# Fitting a nanobody to a DUF3842 family protein

This site on a DUF3842 family protein posed a problem of mixed chemistry. Its helices presented proline, leucine, isoleucine and tyrosine, which offer surface for nonpolar packing, while lysines and amide side chains lay close by. A nanobody had to cover the greasy parts without stranding polar groups away from water.

Target sequence: MLKIAVIDGQGGGIGSYIIKSLREAFGDKIEILALGTNAAATANMMKCKANKGASGENAIIWNVKKVDLILGPLSILVSNGMMGELTSKMAEAIGSSPARKILLPINQEGIDIIGFIKEPLPHLVEKLILHIKEEFNV

Starting nanobody: QVQLVESGGGLVQAGGSLRLSCAASGFTFSFAYFYWYRQAPGKEREWVAAITPSGRSTEYADSVKGRFTISRDNAKNTVYLQMNSLKPEDTAVYYCYVIGAGFYWGQGTQVTVSA

Computed backbone of the complex, before any changes:
């Protein structure tokens, strides 16, 4: 069973939308771990039917080693991202994880990605779902 | 209870302008991502514009770039769509959509652009 960590901070909106879309596409064929930088983000992600949730720096550091796939906004790799909610230790742990990272370039102020065409979150998540279907044969 | 109430629609001649409003309540507005969508008769609902929680980043469908502007007022819990240089093909029901603590559609407001 594919184990997926969805990581988000602030209000958990991006993470929640990803989880909603994962459940719509894959049902119970996947295990989703909601990892928030704060409890509100985690709670909102859990409402979208993640299997388990945990919050905070140590939870993120501990759990990113134990999953196959990490999803979330690109800012989860950025030290002091999300208005400082994403610590350097979190960013290091996520980046050093052996898990495949498939990230959405949403809300990453101060970062320009050459060759990237901006798209709204729902369009990006549709592409994310198709990518997972193709690569992981879910 | 979450509510999204669109207003500002109506009948306008081609080349005219309208300003749509989406008044939001029942959730933390400042964390929410807002979108405008539209649906013409017999067509699928299509994305029009997007705005981030801070209001600093906006994005538009190619068909409306340079004519439409999305904005938000976090003090009034309201999102706007300023529509300029309107064309008959802009005729549709316009919907506000929010991604935040949940995912909600408004009821829509009709925009009709006559030749």

All structures and binding outcomes here were computer predictions, and none was measured. Residues are numbered sequentially along each chain, without an antibody numbering scheme.

In the starting model, the nanobody's Tyr35 and framework Trp47 covered the target's Pro120, Pro122 and His123. From CDR3, Ile99 met the target's Tyr17, Leu121 and Pro122, and Phe103 lay across Ser16, Tyr17, Lys20 and Cys48. CDR2 reached the target's Glu109 and Lys118. Each mutant was built on, and compared with, the current lead, initially this design.

## F31L + Y33F

Predicted affinity increased with F31L + Y33F, and this mutant became the current lead. In CDR1, Leu31 touched the target's Gln10, whereas Phe31 had rested on Gly11. Phe33 kept the contact with the target's Ile14 and leaned on Asn107, to which Tyr33 had hydrogen-bonded. That bond was apparently dispensable, although neither substitution could be credited alone.

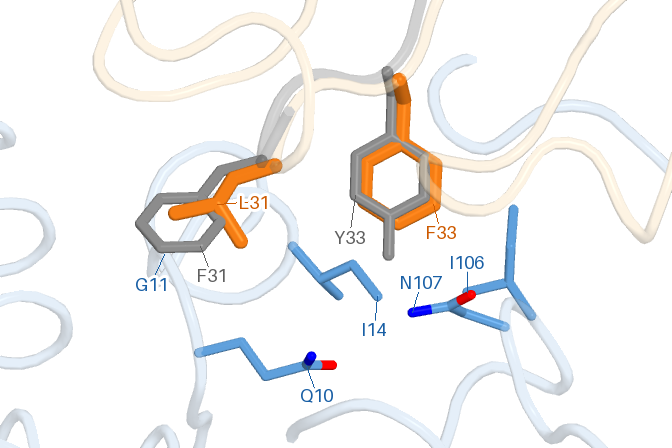
F31L and Y33F by the target's Gln10, Gly11, Ile14, Ile106 and Asn107, with old side chains gray, new ones orange and target residues blue. The close-ups each come from a single predicted structure, whose polar contacts are dashed; the text counts only contacts that most of the models share.

## S57Q + F103G

S57Q + F103G was predicted to diminish binding sharply. Ser57 in CDR2 had hydrogen-bonded to the target's Lys118, and Phe103 had covered the helical patch around Tyr17. The mutant could not be placed reliably. Stripping away the ring was a likely cause, though the longer Gln57 may have contributed.

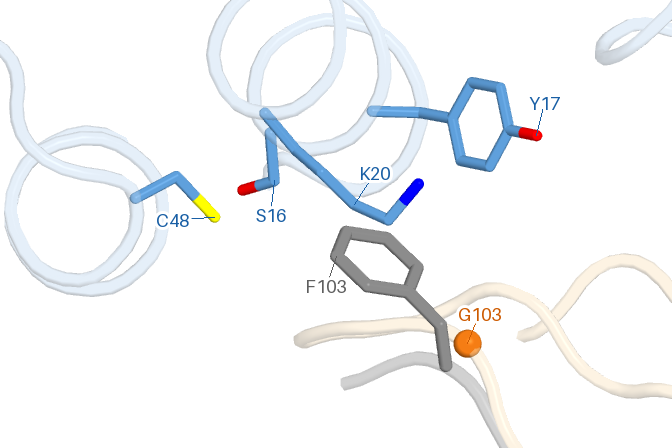
F103G, laid onto the earlier pose, with the target's Ser16, Tyr17, Lys20 and Cys48.

## P53L + F103V

Predicted binding was much weaker with P53L + F103V, and no dependable binding mode emerged. Pro53 in CDR2 had only grazed the target's Asn107. Valine kept position 103 nonpolar but was probably too short to span the target surface from Ser16 to Cys48. Losing the proline could also have reshaped CDR2.

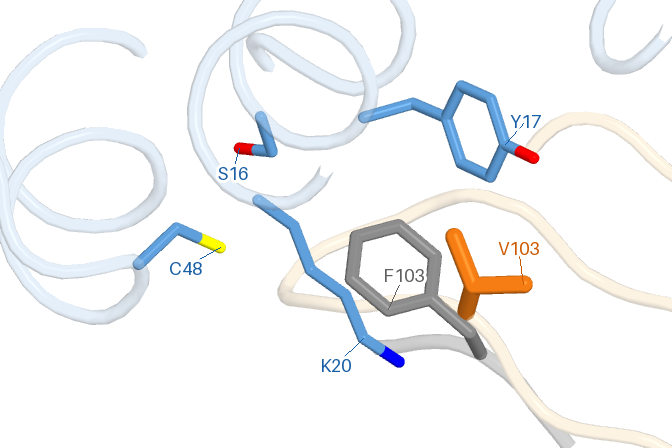
F103V beside the target's Ser16, Tyr17, Lys20 and Cys48.

## Y35S

The predicted effect of Y35S was strongly negative. Tyr35, at the end of CDR1, had rested against the target's Pro120 and Pro122, and with serine the pose became uncertain. Proline rings present hydrocarbon faces, which a small polar side chain would presumably leave uncovered.

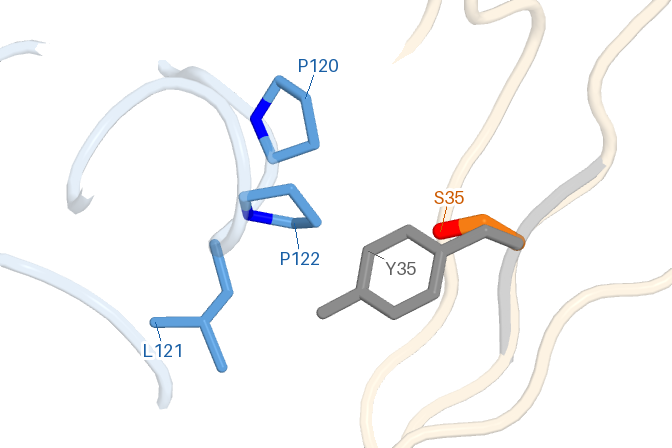
Y35S, laid onto the earlier pose, near the target's Pro120, Leu121 and Pro122.

## A101Y

A101Y greatly decreased predicted affinity. Ala101 in CDR3 had just brushed the target's Asn44, and the tyrosine mutant had no trustworthy pose. A light contact evidently did not guarantee room for a ring.

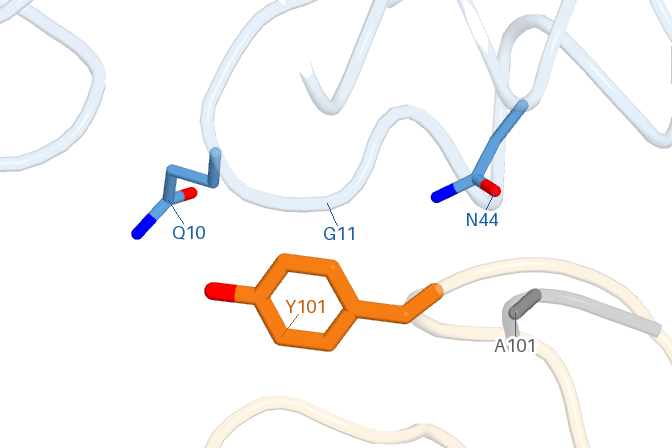
A101Y near the target's Gln10, Gly11 and Asn44.

## Y35F

Y35F was predicted to boost binding and joined the current lead. Phe35 met the target's Pro120 and Pro122 just as tyrosine had. Only the hydroxyl was removed, suggesting that this nonpolar surface gave it little in return for leaving water.

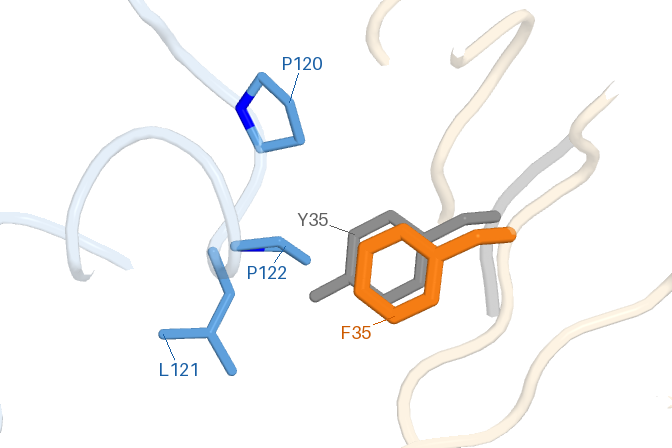
Y35F against the target's Pro120, Leu121 and Pro122.

## T52I

With T52I, predicted binding was stronger, so the substitution was kept. Like threonine, Ile52 in CDR2 made only glancing contact with the target's Asn107. Elsewhere, Ser57 regained its hydrogen bond to the target's Lys118, while Leu31 eased away from Gln10. A small shift in seating may have helped, but the contacts at position 52 did not explain the gain.

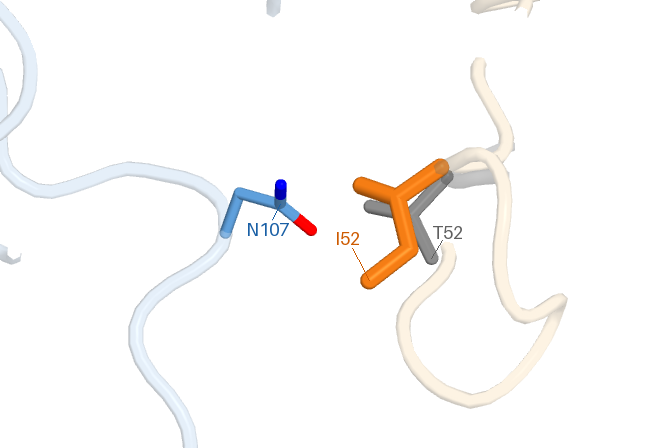
T52I next to the target's Asn107.

## F33K + T58W

Predicted affinity fell steeply for F33K + T58W, which lacked a credible pose. Phe33 had lain against the target's Ile14 and Asn107, and Thr58 in CDR2 had skimmed Lys118. A charge beside isoleucine could be costly, as could tryptophan's bulk, and the two effects were not separable.

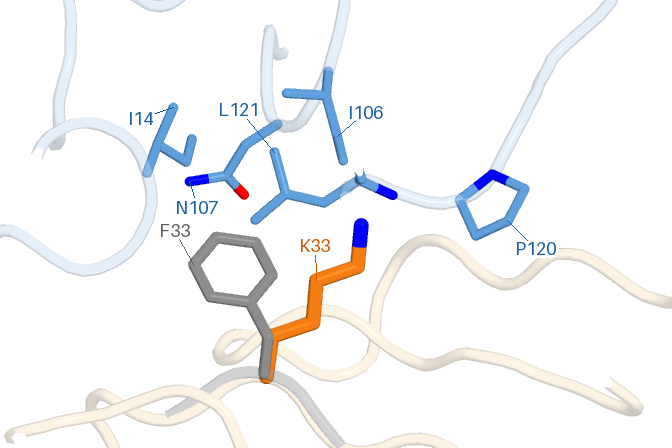
F33K, laid onto the earlier pose, among the target's Ile14, Ile106, Asn107, Pro120 and Leu121.

## Y97P

Y97P had a large negative predicted effect. Tyr97, at the base of CDR3, had been in marginal contact with the target's Tyr17, and the mutant's placement was unresolved. Proline lacks a backbone NH and may have disturbed the strand supporting the loop.

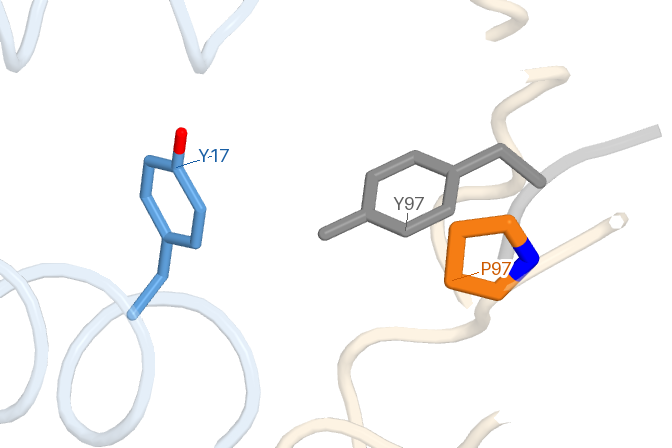
Y97P near the target's Tyr17.

## S54F + R56P

Predicted binding weakened with S54F + R56P, both in CDR2. Ser54 had scarcely reached the target's Glu109, whereas Phe54 settled against Gln10 and Asn107. Pro56 gave up arginine's salt bridge to the target's Glu109 and found no lasting partner.

The nanobody's Leu31 returned to Gln10, and its Glu59 formed a salt bridge with Lys118. However, its Phe33, Ser57 and Ile99 lost their respective contacts with Asn107, Lys118 and Pro122. New contacts at the edge seemed to come at the expense of the central fit.

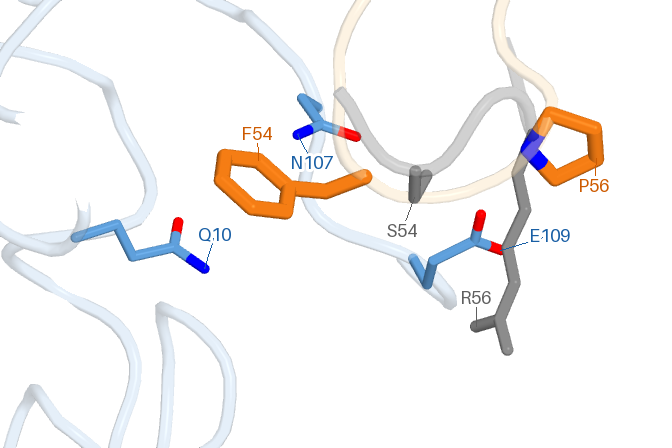
S54F and R56P with the target's Gln10, Asn107 and Glu109.

## S57N

S57N left predicted affinity about the same and was not adopted. Asn57 hydrogen-bonded to the target's Lys118 as serine had, so either small polar side chain appeared adequate.

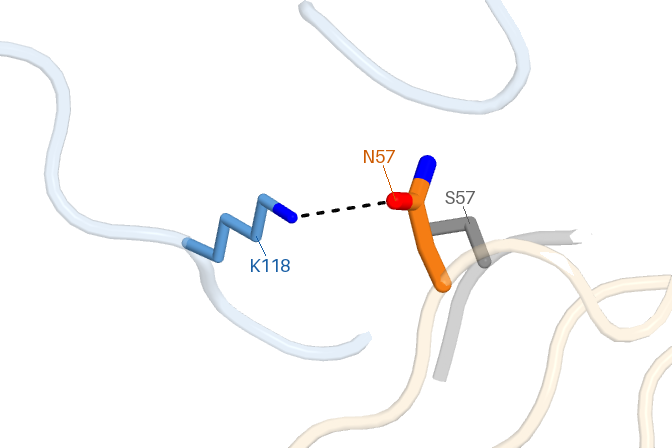
S57N beside the target's Lys118.

## T58P + G100Y

For T58P + G100Y, the predicted effect was severely negative, and the complex could not be modelled with confidence. Thr58 had lightly touched the target's Lys118, and Gly100 in CDR3 had grazed Gly13. Tyrosine may have crowded that close approach, or proline may have distorted the CDR2 strand.

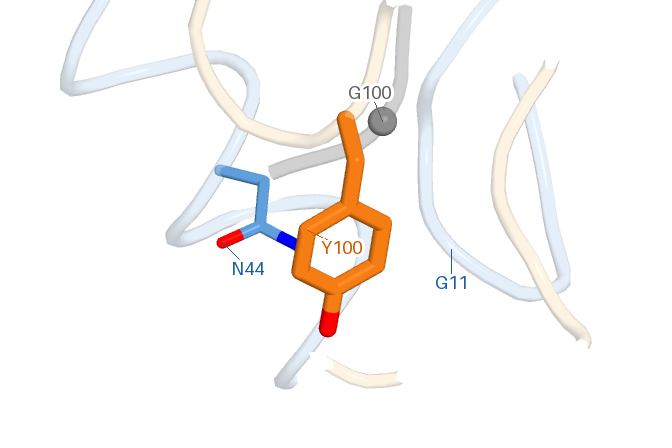
G100Y near the target's Gly11 and Asn44.

## F33W

F33W was predicted to diminish binding greatly. Trp33 kept the contact with the target's Ile14 but traded Asn107 for Ile106, and Ser57 lost its hydrogen bond to the target's Lys118. The larger ring probably pushed the nanobody out of register, implying a size limit here.

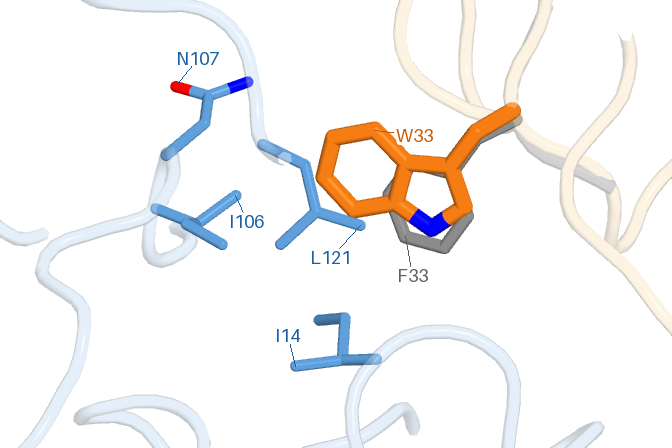
F33W among the target's Ile14, Ile106, Asn107 and Leu121.

## P53R

P53R brought a large decrease in predicted affinity. Proline's faint contact with the target's Asn107 gave way to an uncertain pose. The loop may have needed proline's rigidity or compactness, which would also fit the earlier result with leucine.

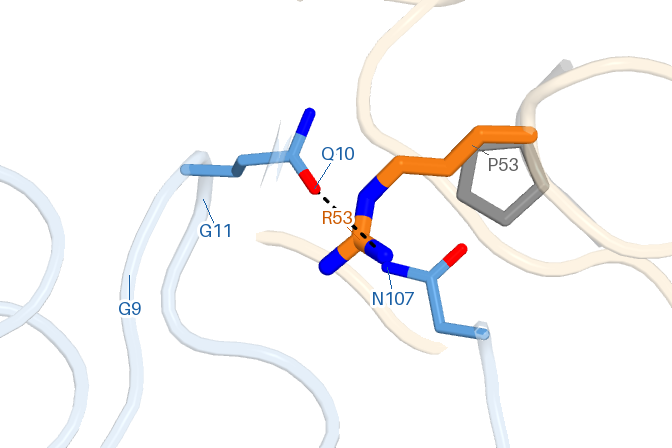
P53R near the target's Gly9, Gln10, Gly11 and Asn107.

## L31S

Predicted binding was weaker with L31S. Leu31 had brushed the target's Gln10 and Gly11, while serine held no consistent contact. Even loose nonpolar cover of this target loop seemed useful.

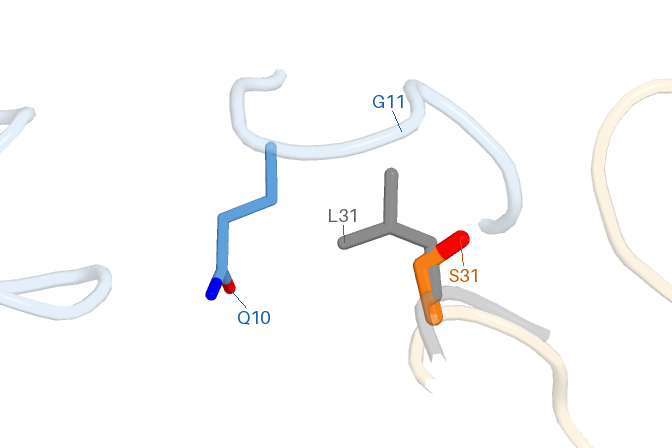
L31S by the target's Gln10 and Gly11.

## A50V

The predicted effect of A50V was heavily negative. Ala50, at the start of CDR2, had sat at the edge of contact with the target's Pro120, and the valine mutant yielded no reliable pose. Valine's branch probably did not fit in this space.

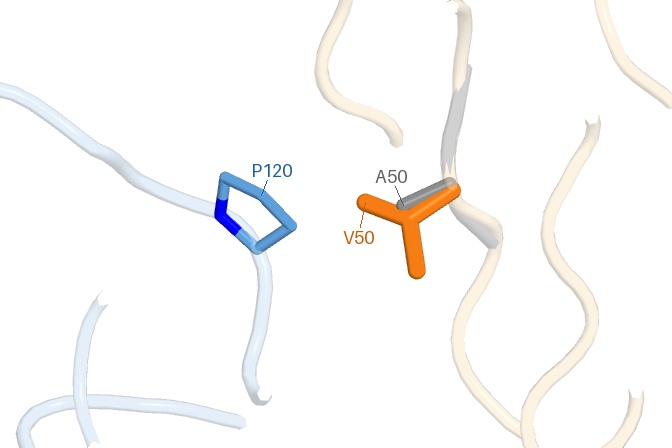
A50V, laid onto the earlier pose, near the target's Pro120.

## F33I + F35K

F33I + F35K sharply decreased predicted affinity and left the binding mode undefined. The two rings had covered the target's Ile14 and Asn107, and its Pro120 and Pro122. Lysine against the prolines was a plausible culprit, but isoleucine's different shape could also have mattered.

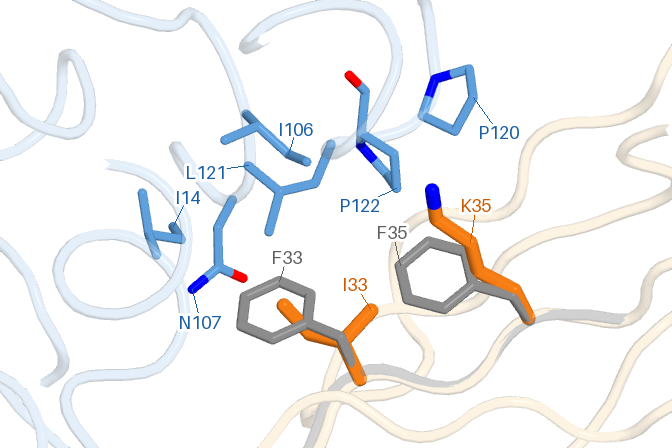
F33I and F35K, laid onto the earlier pose, with the target's Ile14, Ile106, Asn107, Pro120, Leu121 and Pro122.

## F35L + R56S

Predicted affinity increased with F35L + R56S, and the mutant became the current lead. Leu35 retained the target's Pro122 but released Pro120, Ser56 abandoned the salt bridge to Glu109, and Phe33 gained contact with the target's Ile106. The smaller leucine may have let Phe33 settle further in, though neither substitution was tested alone. The result suggested that neither a ring at position 35 nor the salt bridge was required.

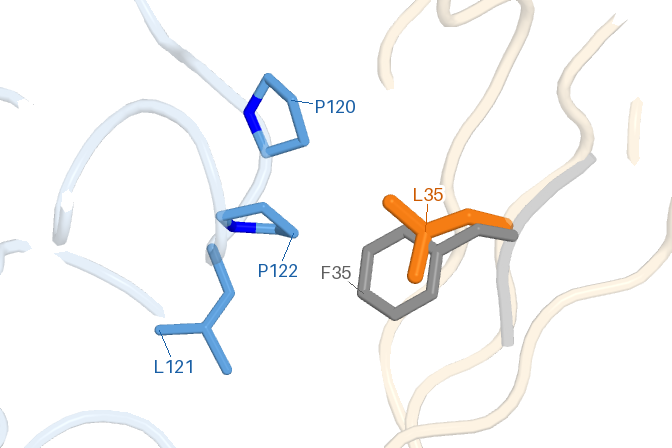
F35L against the target's Pro120, Leu121 and Pro122.

## The final design

This last mutant was the best overall, carrying F31L + Y33F + Y35L + T52I + R56S relative to the start. Its predicted binding was much stronger than the starting design's, and its interface was modelled with confidence.

Final nanobody: QVQLVESGGGLVQAGGSLRLSCAASGFTFSLAFFLWYRQAPGKEREWVAAIIPSGSSTEYADSVKGRFTISRDNAKNTVYLQMNSLKPEDTAVYYCYVIGAGFYWGQGTQVTVSA

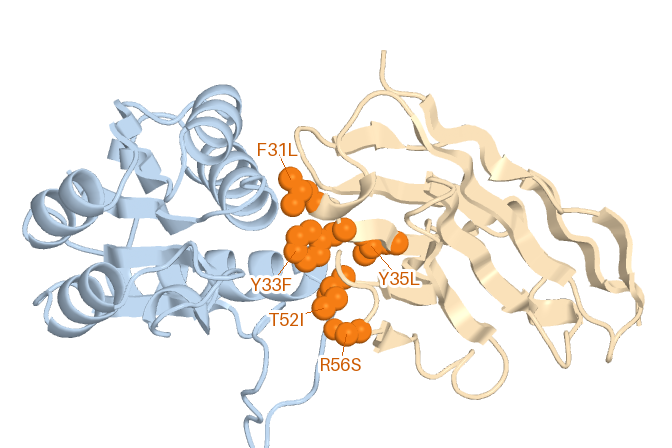
The whole final complex, with the target pale blue, the nanobody pale orange and side chains that differ from the start as orange spheres.

## What the predictions favored

The predictions favored a closely fitted, largely nonpolar face. The nanobody's Leu35, Trp47 and Ile99 covered the target's Pro120 to His123 stretch, with Ile99 also reaching Tyr17. Position 35 suited phenylalanine or leucine, while Trp47 and Ile99 were never varied. Phe33 fitted the target's Ile14, Ile106 and Asn107, and Phe103 spanned Ser16, Tyr17, Lys20 and Cys48, although its importance was inferred only from double mutants.

Around this core, the models favored leucine at nanobody position 31 and isoleucine at 52. They accepted serine or asparagine at 57, facing the target's Lys118, which the nanobody's Glu59 also touched.

The predictions argued against serine at nanobody positions 31 and 35, tryptophan at 33, proline at 97, added bulk at Ala50 or Ala101, and replacing Pro53. Paired substitutions also cautioned against lysine at 33 or 35, shrinking Phe103, enlarging Gly100, and tryptophan or proline at 58.